The target is beta-lactamase HcpC from an unclassified Pseudoalteromonas, possibly a single domain of it: MLEQNPELTPETQALIEKAQRGDADAQCNLGLMYINGQGVAQSDEKAVEYYHLAAEQGNALGQCNLGVMYKRGKGVAQSDEKAVKYYQLAAGQGNALGQCNLGVMYERGKGVAQSDESG

The starting nanobody, numbered sequentially along its chain, was: EVQLQASGGGLVQAGGSLRLSCAASGRTLSNYTFAWFRQAPGKEREFVTAIRRGGGSTSYTDSVKGRFTISRDNAKNTVYLEMNSLKPEDTAVYYCATGAEGFFELSQEADDYDYWGQGTQVTVSS

Here is the predicted structure of the unmutated complex.
Amino acid sequence: MLEQNPELTPETQALIEKAQRGDADAQCNLGLMYINGQGVAQSDEKAVEYYHLAAEQGNALGQCNLGVMYKRGKGVAQSDEKAVKYYQLAAGQGNALGQCNLGVMYERGKGVAQSDESG
Amino acid sequence: EVQLQASGGGLVQAGGSLRLSCAASGRTLSNYTFAWFRQAPGKEREFVTAIRRGGGSTSYTDSVKGRFTISRDNAKNTVYLEMNSLKPEDTAVYYCATGAEGFFELSQEADDYDYWGQGTQVTVSS
Repeated sequence: MLEQNPELTPETQALIEKAQRGDADAQCNLGLMYINGQGVAQSDEKAVEYYHLAAEQGNALGQCNLGVMYKRGKGVAQSDEKAVKYYQLAAGQGNALGQCNLGVMYERGKGVAQSDESG
Repeated sequence: EVQLQASGGGLVQAGGSLRLSCAASGRTLSNYTFAWFRQAPGKEREFVTAIRRGGGSTSYTDSVKGRFTISRDNAKNTVYLEMNSLKPEDTAVYYCATGAEGFFELSQEADDYDYWGQGTQVTVSS
């Protein structure tokens, strides 16, 4: 999966190289660029790939964003349970956005047991 | 739980002004994006404007640019919509909405917002 495009701007090429070297912030930024088709061809699947790499490294923003992708079924099969999993990881790191998203899931009973908040 | 209360609607003559408020409770919402949507009779709910968490970025639908201004006061957990140069076409129920869905810029999609107010009626007479 080594795609080279000489028409990419130097800035986008540098970001891709940083993300490929494992820089988690670069992976999150690149994921957002794929969501928006900014500097790269739009792809939910590529966005998920990079958010997953960032999330596996413990990047809380990557975990939150991957949770959103699962909640909406963008680039992955929809799953409230997997969304909750990634929101919990981000929230467990003190990430306010992860805490807010997790709260939404509990309040609406999605991906969690409503009668047992064993969070 | 998050609750939103929109107020400030009313009847106004074309060219007039109104200020809508959306007070949030249940949680501190400084980390949430807020948006205003509106629904005219017989039409689908449509995006009007949004403001990012932190207040640094805003977005407006084309028909309101230059006339409407969204703002937020995080200390009061309240979002405002200042509407100037009102037109009969602005007649609608105005809804505020909020959500904490990741890094999406200023989402114009209603499905991206998890919490909705009851709405406030704005009627602009010709």

All structures and binding outcomes here were predicted by computation, and none was measured.

## Variant 1

Binder Arg27 went to Pro in CDR1, and Gly102 to Arg and Tyr115 to Trp in CDR3. Arg27 had formed a salt bridge with target Glu107, while Tyr115 had hydrogen-bonded to that glutamate and rested on target Val104. Gly102 had only grazed the surface.

The variant showed reduced predicted binding, and the starting design remained the parent. No reliable pose emerged. Removing both side-chain partners of Glu107 may have hurt, as may crowding an arginine into a glycine's space.

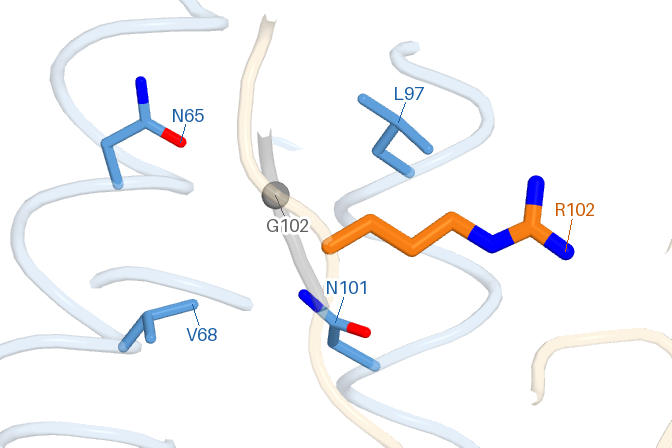
Gly102 to Arg near target Asn65, Val68, Leu97 and Asn101, with the old side chain gray, the new one orange and target residues blue. Only one of the repeated predictions is pictured each time, with dashes for its possible hydrogen bonds; some don't hold up in repeat predictions, and the text doesn't count them.

## Variant 2

Binder Arg27 went to Leu and Asp112, in CDR3, to Glu. They had made salt bridges with target Glu107 and Arg72, respectively.

Tried together, the swaps lowered binding, per model, and the parent stayed. The complex could not be placed with confidence. Leucine cannot pair with a charge, and glutamate's extra length may have misaligned the other bridge.

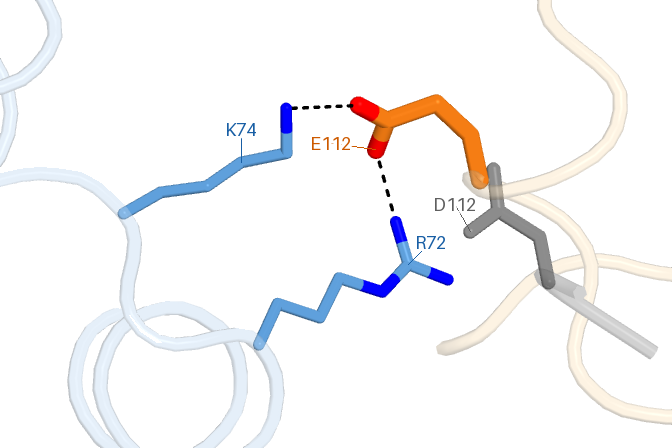
Asp112 to Glu beside target Arg72 and Lys74.

## Variant 3

In CDR3, Gly102 went to Ile and Phe103 to His. The glycine had skimmed target Asn65, Val68 and Leu97, and the phenylalanine had leaned on target Leu61.

Scoring this pair suggested poorer binding, so it was dropped. With no dependable pose, the cause was unclear, though polar histidine may be a poor partner for a leucine.

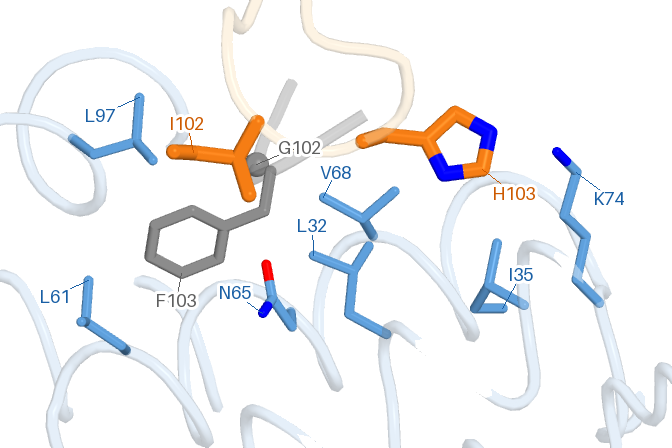
Phe103 to His and Gly102 to Ile, overlaid on the parent's pose near target Leu61, Asn65, Val68 and Leu97.

## Variant 4

CDR3 took three swaps: Ala100 to Pro, Gly102 to Thr and Glu105 to Pro. Ala100 had sat against target Cys100, with a backbone hydrogen bond to target Asn101. Gly102 had made only glancing contact, and Glu105 nothing lasting.

Predicted binding went up sharply, and this variant became the parent. Pro100 lay across target Cys100, Asn101 and Val104, Thr102 met target Val68, and Pro105 reached target Ile35 and Asn36. Binder Phe104, already on target Ile35 and Val68, added Tyr51, Asn65 and Met69. Prolines restrict the backbone, so the loop may have been held in a shape that seated this ring better. No swap could be credited alone.

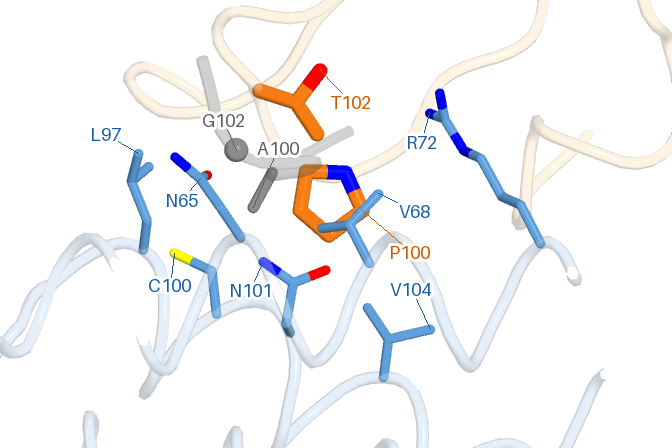
Ala100 to Pro and Gly102 to Thr among target Val68, Cys100, Asn101 and Val104.

## Variant 5

Binder Arg53, in CDR2, went to Leu, and Pro100 to Glu. Arg53 had brushed target Leu97, while Pro100 had covered target Cys100, Asn101 and Val104.

This variant showed greatly reduced binding in the model and was discarded. It had no trustworthy pose. Glutamate probably brought an unpaired charge onto a largely nonpolar patch while also loosening the loop.

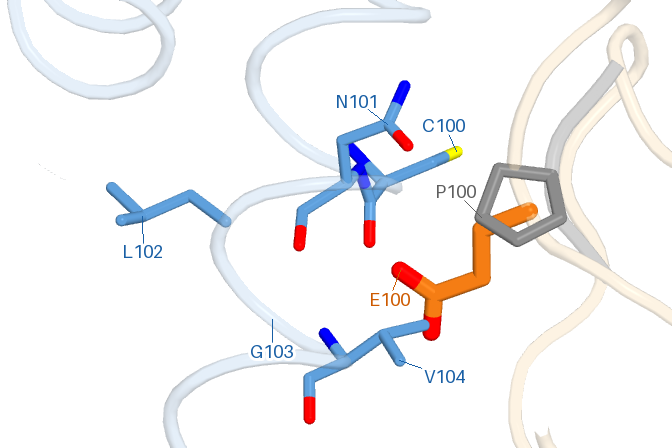
Pro100 to Glu, overlaid on the parent's pose near target Cys100, Asn101 and Val104.

## Variant 6

Binder Phe104 went to Asp and Asp114 to Glu, both in CDR3. The ring had nestled among target Ile35, Tyr51, Asn65, Val68 and Met69. Asp114 had paired with target Lys71 and Arg108 and touched target Val104.

With these swaps tried, modelled binding dropped steeply, leaving the parent in place. No convincing pose was found. A small, charged aspartate in a mostly hydrophobic pocket seemed the likelier problem, since the other swap kept its charge.

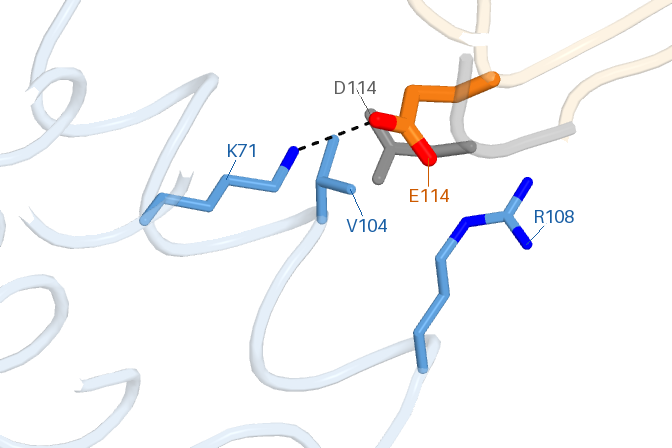
Asp114 to Glu beside target Lys71, Val104 and Arg108.

## Variant 7

Binder Phe104 went to Trp and Tyr115 to Gly. Phe104 had filled the pocket around target Ile35 and Met69, and Tyr115 had lain on target Val104 and Glu107.

Scoring pointed to much poorer binding, and neither swap was kept. The pose was uncertain. Glycine offered nothing to replace the tyrosine's ring or its hydrogen bond to Glu107, and tryptophan may have been too large for the pocket.

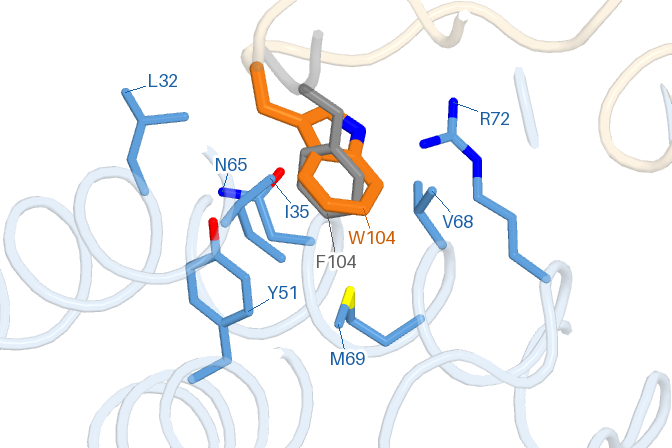
Phe104 to Trp among target Ile35, Tyr51, Asn65, Val68 and Met69.

## Variant 8

Binder Arg53 went to Phe, Thr102 to Trp and Pro105 to Tyr. Arg53 had been at the fringe of target Leu97, Thr102 on target Val68, and Pro105 on target Ile35 and Asn36.

Predicted binding went far down, and the parent stood. Phe53 found no steady partner, Trp102 stayed on Val68, and Tyr105 touched target Leu32 and Asn36 and hydrogen-bonded to target Gln38. However, binder Phe104 lost target Ile35 and Tyr51, and binder Phe103 lost target Leu97. The bulky rings probably displaced the loop.

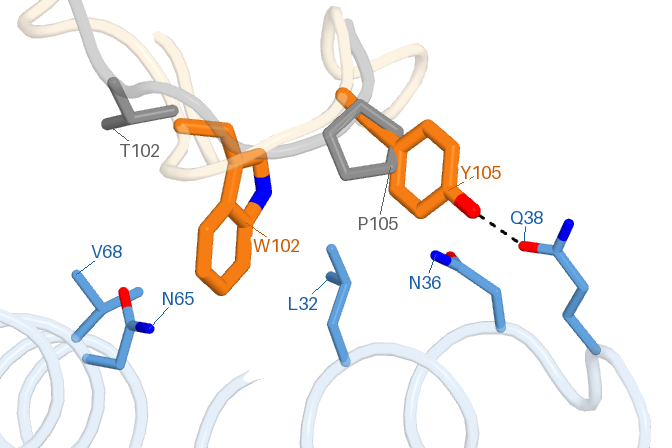
Pro105 to Tyr and Thr102 to Trp near target Leu32, Asn36, Gln38 and Val68, with the parent overlaid on the new pose.

## Variant 9

Binder Asn31, in CDR1, went to Met, and Asp112 to Tyr. Asn31 had rested on target Leu97, and Asp112 had held the salt bridge to target Arg72.

The variant showed weaker predicted binding and was set aside. Met31 spread over target Ala96, Leu97 and Cys100. Tyr112 lay against target Arg72 and Lys74, and both it and binder Asp111 made backbone hydrogen bonds with Arg72. The added contacts apparently did not make up for the lost charge pair.

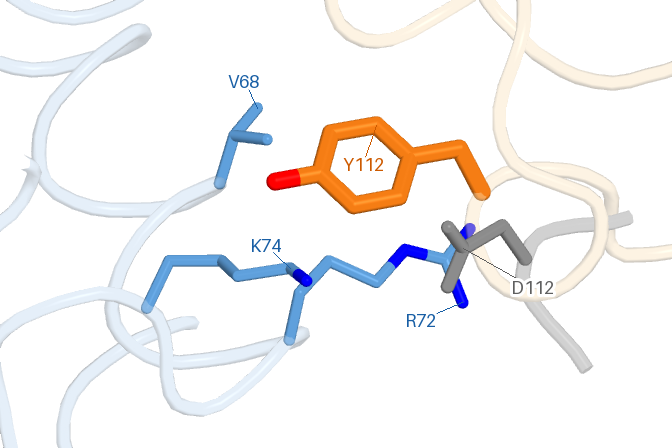
Asp112 to Tyr beside target Val68, Arg72 and Lys74.

## Variant 10

Binder Tyr32, in CDR1, went to Leu, Pro100 to Val and Asp114 to Gln. Tyr32 and Pro100 had both pressed on target Cys100, and Asp114 had bridged target Lys71 and Arg108.

Once the three were tried, binding fell heavily, per model, and the parent was retained. No pose was well supported. Neutral glutamine cannot form salt bridges, and valine lacks proline's backbone constraint, so either could have contributed, as could losing the tyrosine ring.

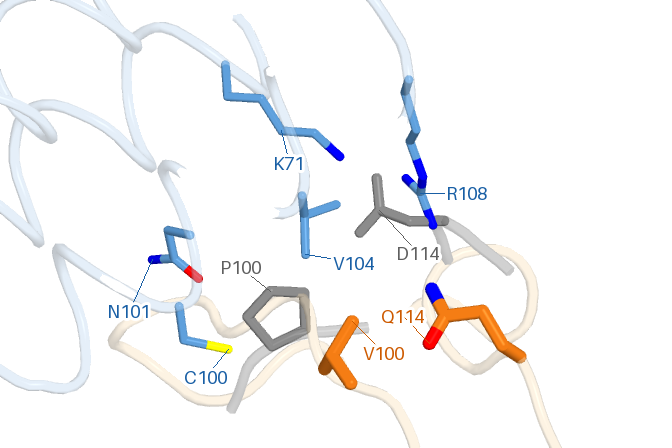
Pro100 to Val and Asp114 to Gln near target Lys71, Cys100, Val104 and Arg108.

## Variant 11

Binder Pro100 went to Ile and Phe104 to Lys. The proline had occupied the patch at target Cys100, and the phenylalanine the pocket at target Ile35 and Met69.

Scoring suggested far poorer binding, so the parent stayed. No credible pose resulted. Lysine would put a positive charge in a greasy site near target Arg72, and isoleucine, though nonpolar, may not have held the loop as proline did.

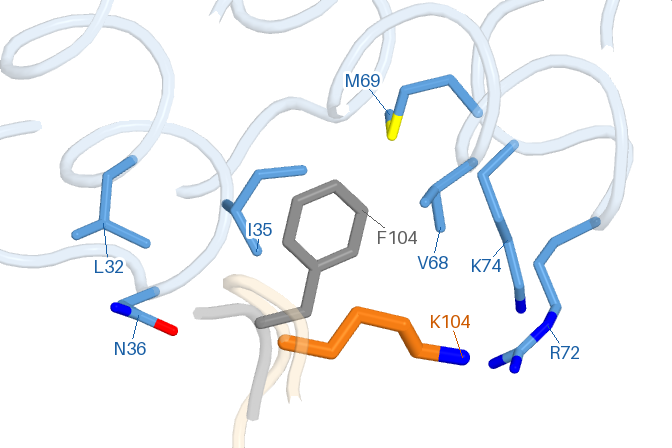
Phe104 to Lys near target Ile35, Val68, Met69 and Arg72.

## Variant 12

Binder Arg53 went to Leu and Asp112 to Pro. Arg53 had lightly touched target Leu97, and Asp112 had paired with target Arg72.

Predicted binding went down, and the swaps were not carried forward. Leu53 made no stable contact, and Pro112 touched Arg72 without a salt bridge. Binder Phe104 shifted toward Arg72 and off target Tyr51 and Asn65, the latter now met by binder Phe103. As in variant 9, losing the acid at 112 was a plausible cost.

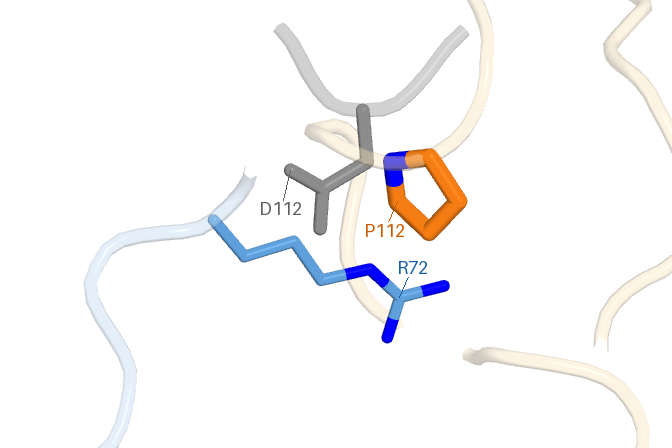
Asp112 to Pro beside target Arg72.

## Variant 13

In CDR3, Gly99 went to Glu and Phe103 to Pro. Gly99 had had no regular partner, while Phe103 had touched target Leu32, Leu61 and Leu97.

The variant showed improved predicted binding and became the parent. Glu99 formed a salt bridge with target Arg72, and Pro103 settled on target Ile35, Asn65 and Val68. Binder Glu101 picked up target Leu97, Phe104 traded target Tyr51 and Asn65 for Arg72 and Lys74, and Pro105 left Ile35. The new charge pair, a stiffer loop or both may have outweighed those losses.

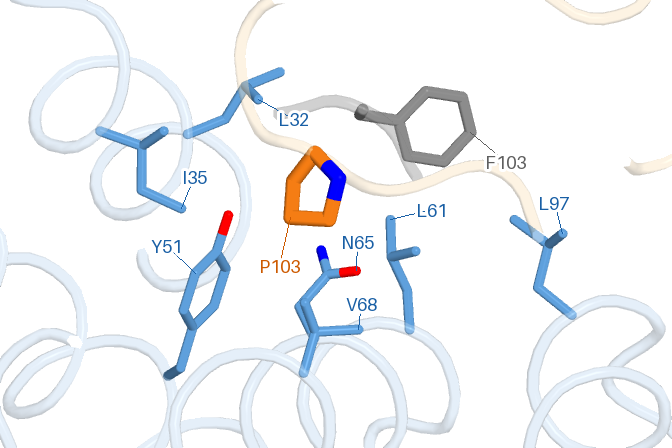
Phe103 to Pro among target Ile35, Leu61, Asn65, Val68 and Leu97.

## Variant 14

Binder Thr102 went back to Gly and Pro103 back to Phe. Both had been against target Val68, with Pro103 also on target Ile35 and Asn65.

When this reversal was tried, modelled binding dropped sharply, and the parent held. Gly102 hardly reached the target, Phe103 returned to target Leu61 and Leu97, and binder Phe104 lost target Arg72 and Lys74. Glu99 was still present, so the threonine and proline appeared to matter as a pair, perhaps by shaping the loop.

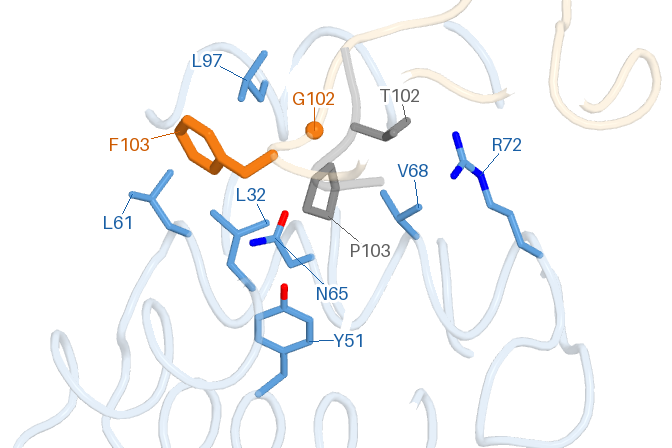
Pro103 to Phe and Thr102 to Gly near target Leu61, Asn65, Val68 and Leu97.

## Variant 15

Binder Thr28, in CDR1, went to Ser, and Glu101, in CDR3, to Asp. Thr28 had made no consistent contact, and Glu101 had leaned on target Leu97.

Scoring suggested better binding, making this the new parent. Ser28 stayed clear of the target, and Asp101 only skimmed Leu97. Binder Phe104 gained target Leu32, Tyr51 and Asn65 while leaving Arg72, and binder Pro103 lost target Ile35 and Val68. The swapped residues' own contacts did not explain the gain, though the shorter acid may have let the loop reseat.

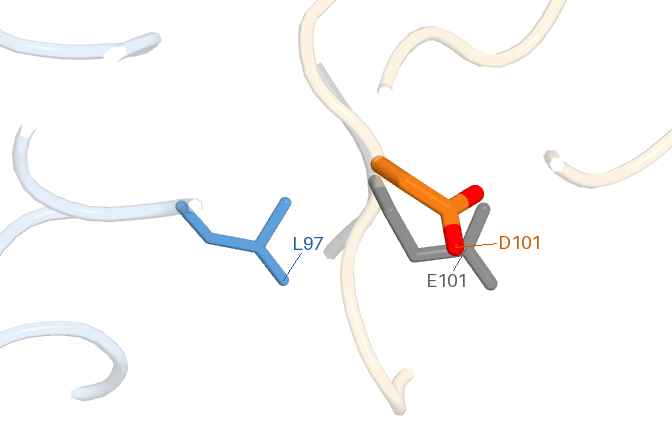
Glu101 to Asp beside target Leu97.

## Variant 16

Binder Asn31 went to Ile, Tyr32 to His and Phe104 to Asn. Asn31 had hovered by target Ala96, Leu97 and Cys100, and Tyr32 had lain on target Cys100 and Val104. Phe104 had filled its pocket, from target Leu32 to Met69.

Predicted binding went down a long way, and the parent was kept. Ile31 met Cys100, but His32 scarcely touched the target and binder Tyr115 no longer rested on target Glu107. Asn104 made only a hydrogen bond to target Tyr51, probably a poor trade for a buried ring.

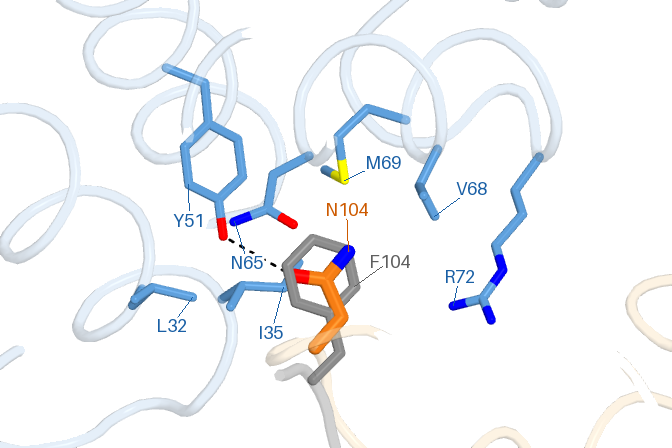
Phe104 to Asn among target Leu32, Ile35, Tyr51, Val68 and Met69.

## Variant 17

Binder Arg53 went to Lys, Phe104 to Trp and Ser107, in CDR3, to Trp. Arg53 had by now settled on target Leu97, Phe104 had sat in its pocket, and Ser107 had just brushed target Arg72.

The variant showed much weaker predicted binding and was dropped. Lys53 loosened from Leu97, and Trp107 lay on target Arg72 and Lys74. Trp104 kept target Ile35, Val68 and Met69 and added Lys74, but lost Leu32, Tyr51 and Asn65. As in variant 7, the larger ring may not have fitted.

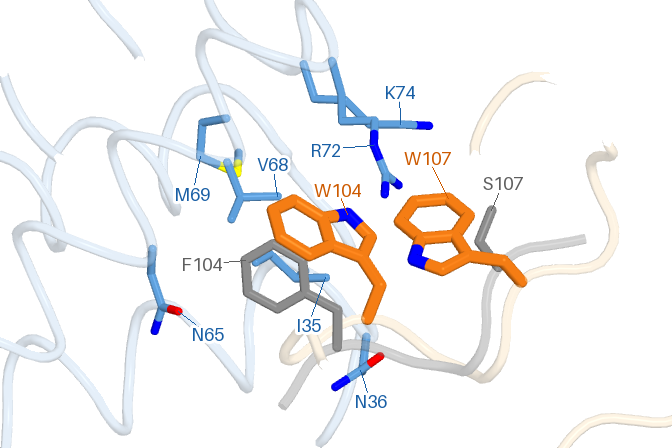
Phe104 to Trp and Ser107 to Trp near target Ile35, Met69, Arg72 and Lys74.

## The best design and what the target wants

Variant 15 was the best overall, with a confidently modelled interface and far better predicted binding than the start. It carried Ser28, Glu99, Pro100, Asp101, Thr102, Pro103 and Pro105: EVQLQASGGGLVQAGGSLRLSCAASGRSLSNYTFAWFRQAPGKEREFVTAIRRGGGSTSYTDSVKGRFTISRDNAKNTVYLEMNSLKPEDTAVYYCATEPDTPFPLSQEADDYDYWGQGTQVTVSS

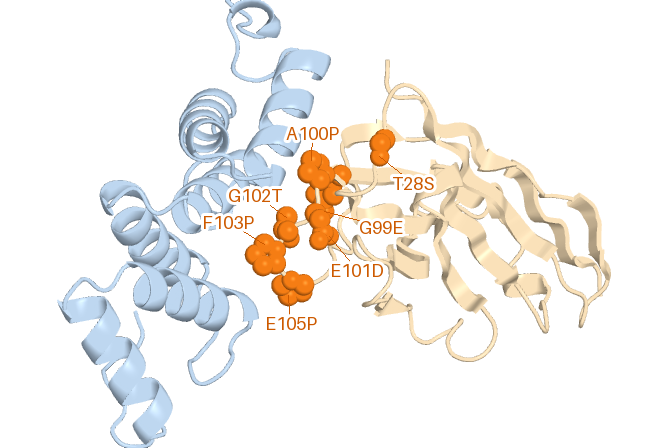
The final complex, with the target pale blue, the binder pale orange and side chains that differ from the start as orange spheres.

Every variant combined swaps, so preferences at single positions remained inferences. The predictions favored a compact, proline-rich CDR3 that seated binder Phe104 among target Leu32, Ile35, Tyr51, Asn65, Val68 and Met69. Around it, they favored binder Pro100 on target Cys100, Asn101 and Val104, Thr102 on target Val68, Pro103 on target Leu32 and Asn65, and proline at 105.

The target's basic residues called for acids on the binder: Glu99 and Asp112 for Arg72, and Asp114 for Lys71 and Arg108. Target Glu107 was served by binder Arg27 and Tyr115, while binder Tyr32 covered target Cys100 and Val104, and binder Arg53 rested on target Leu97.

The predictions argued against charged, polar or larger residues at binder position 104, replacing Pro100, placing bulky side chains at 102 or 105, and neutralizing or lengthening Asp112 and Asp114. Extra contacts at the rim did not help when they came with a lost salt bridge or a less well filled pocket.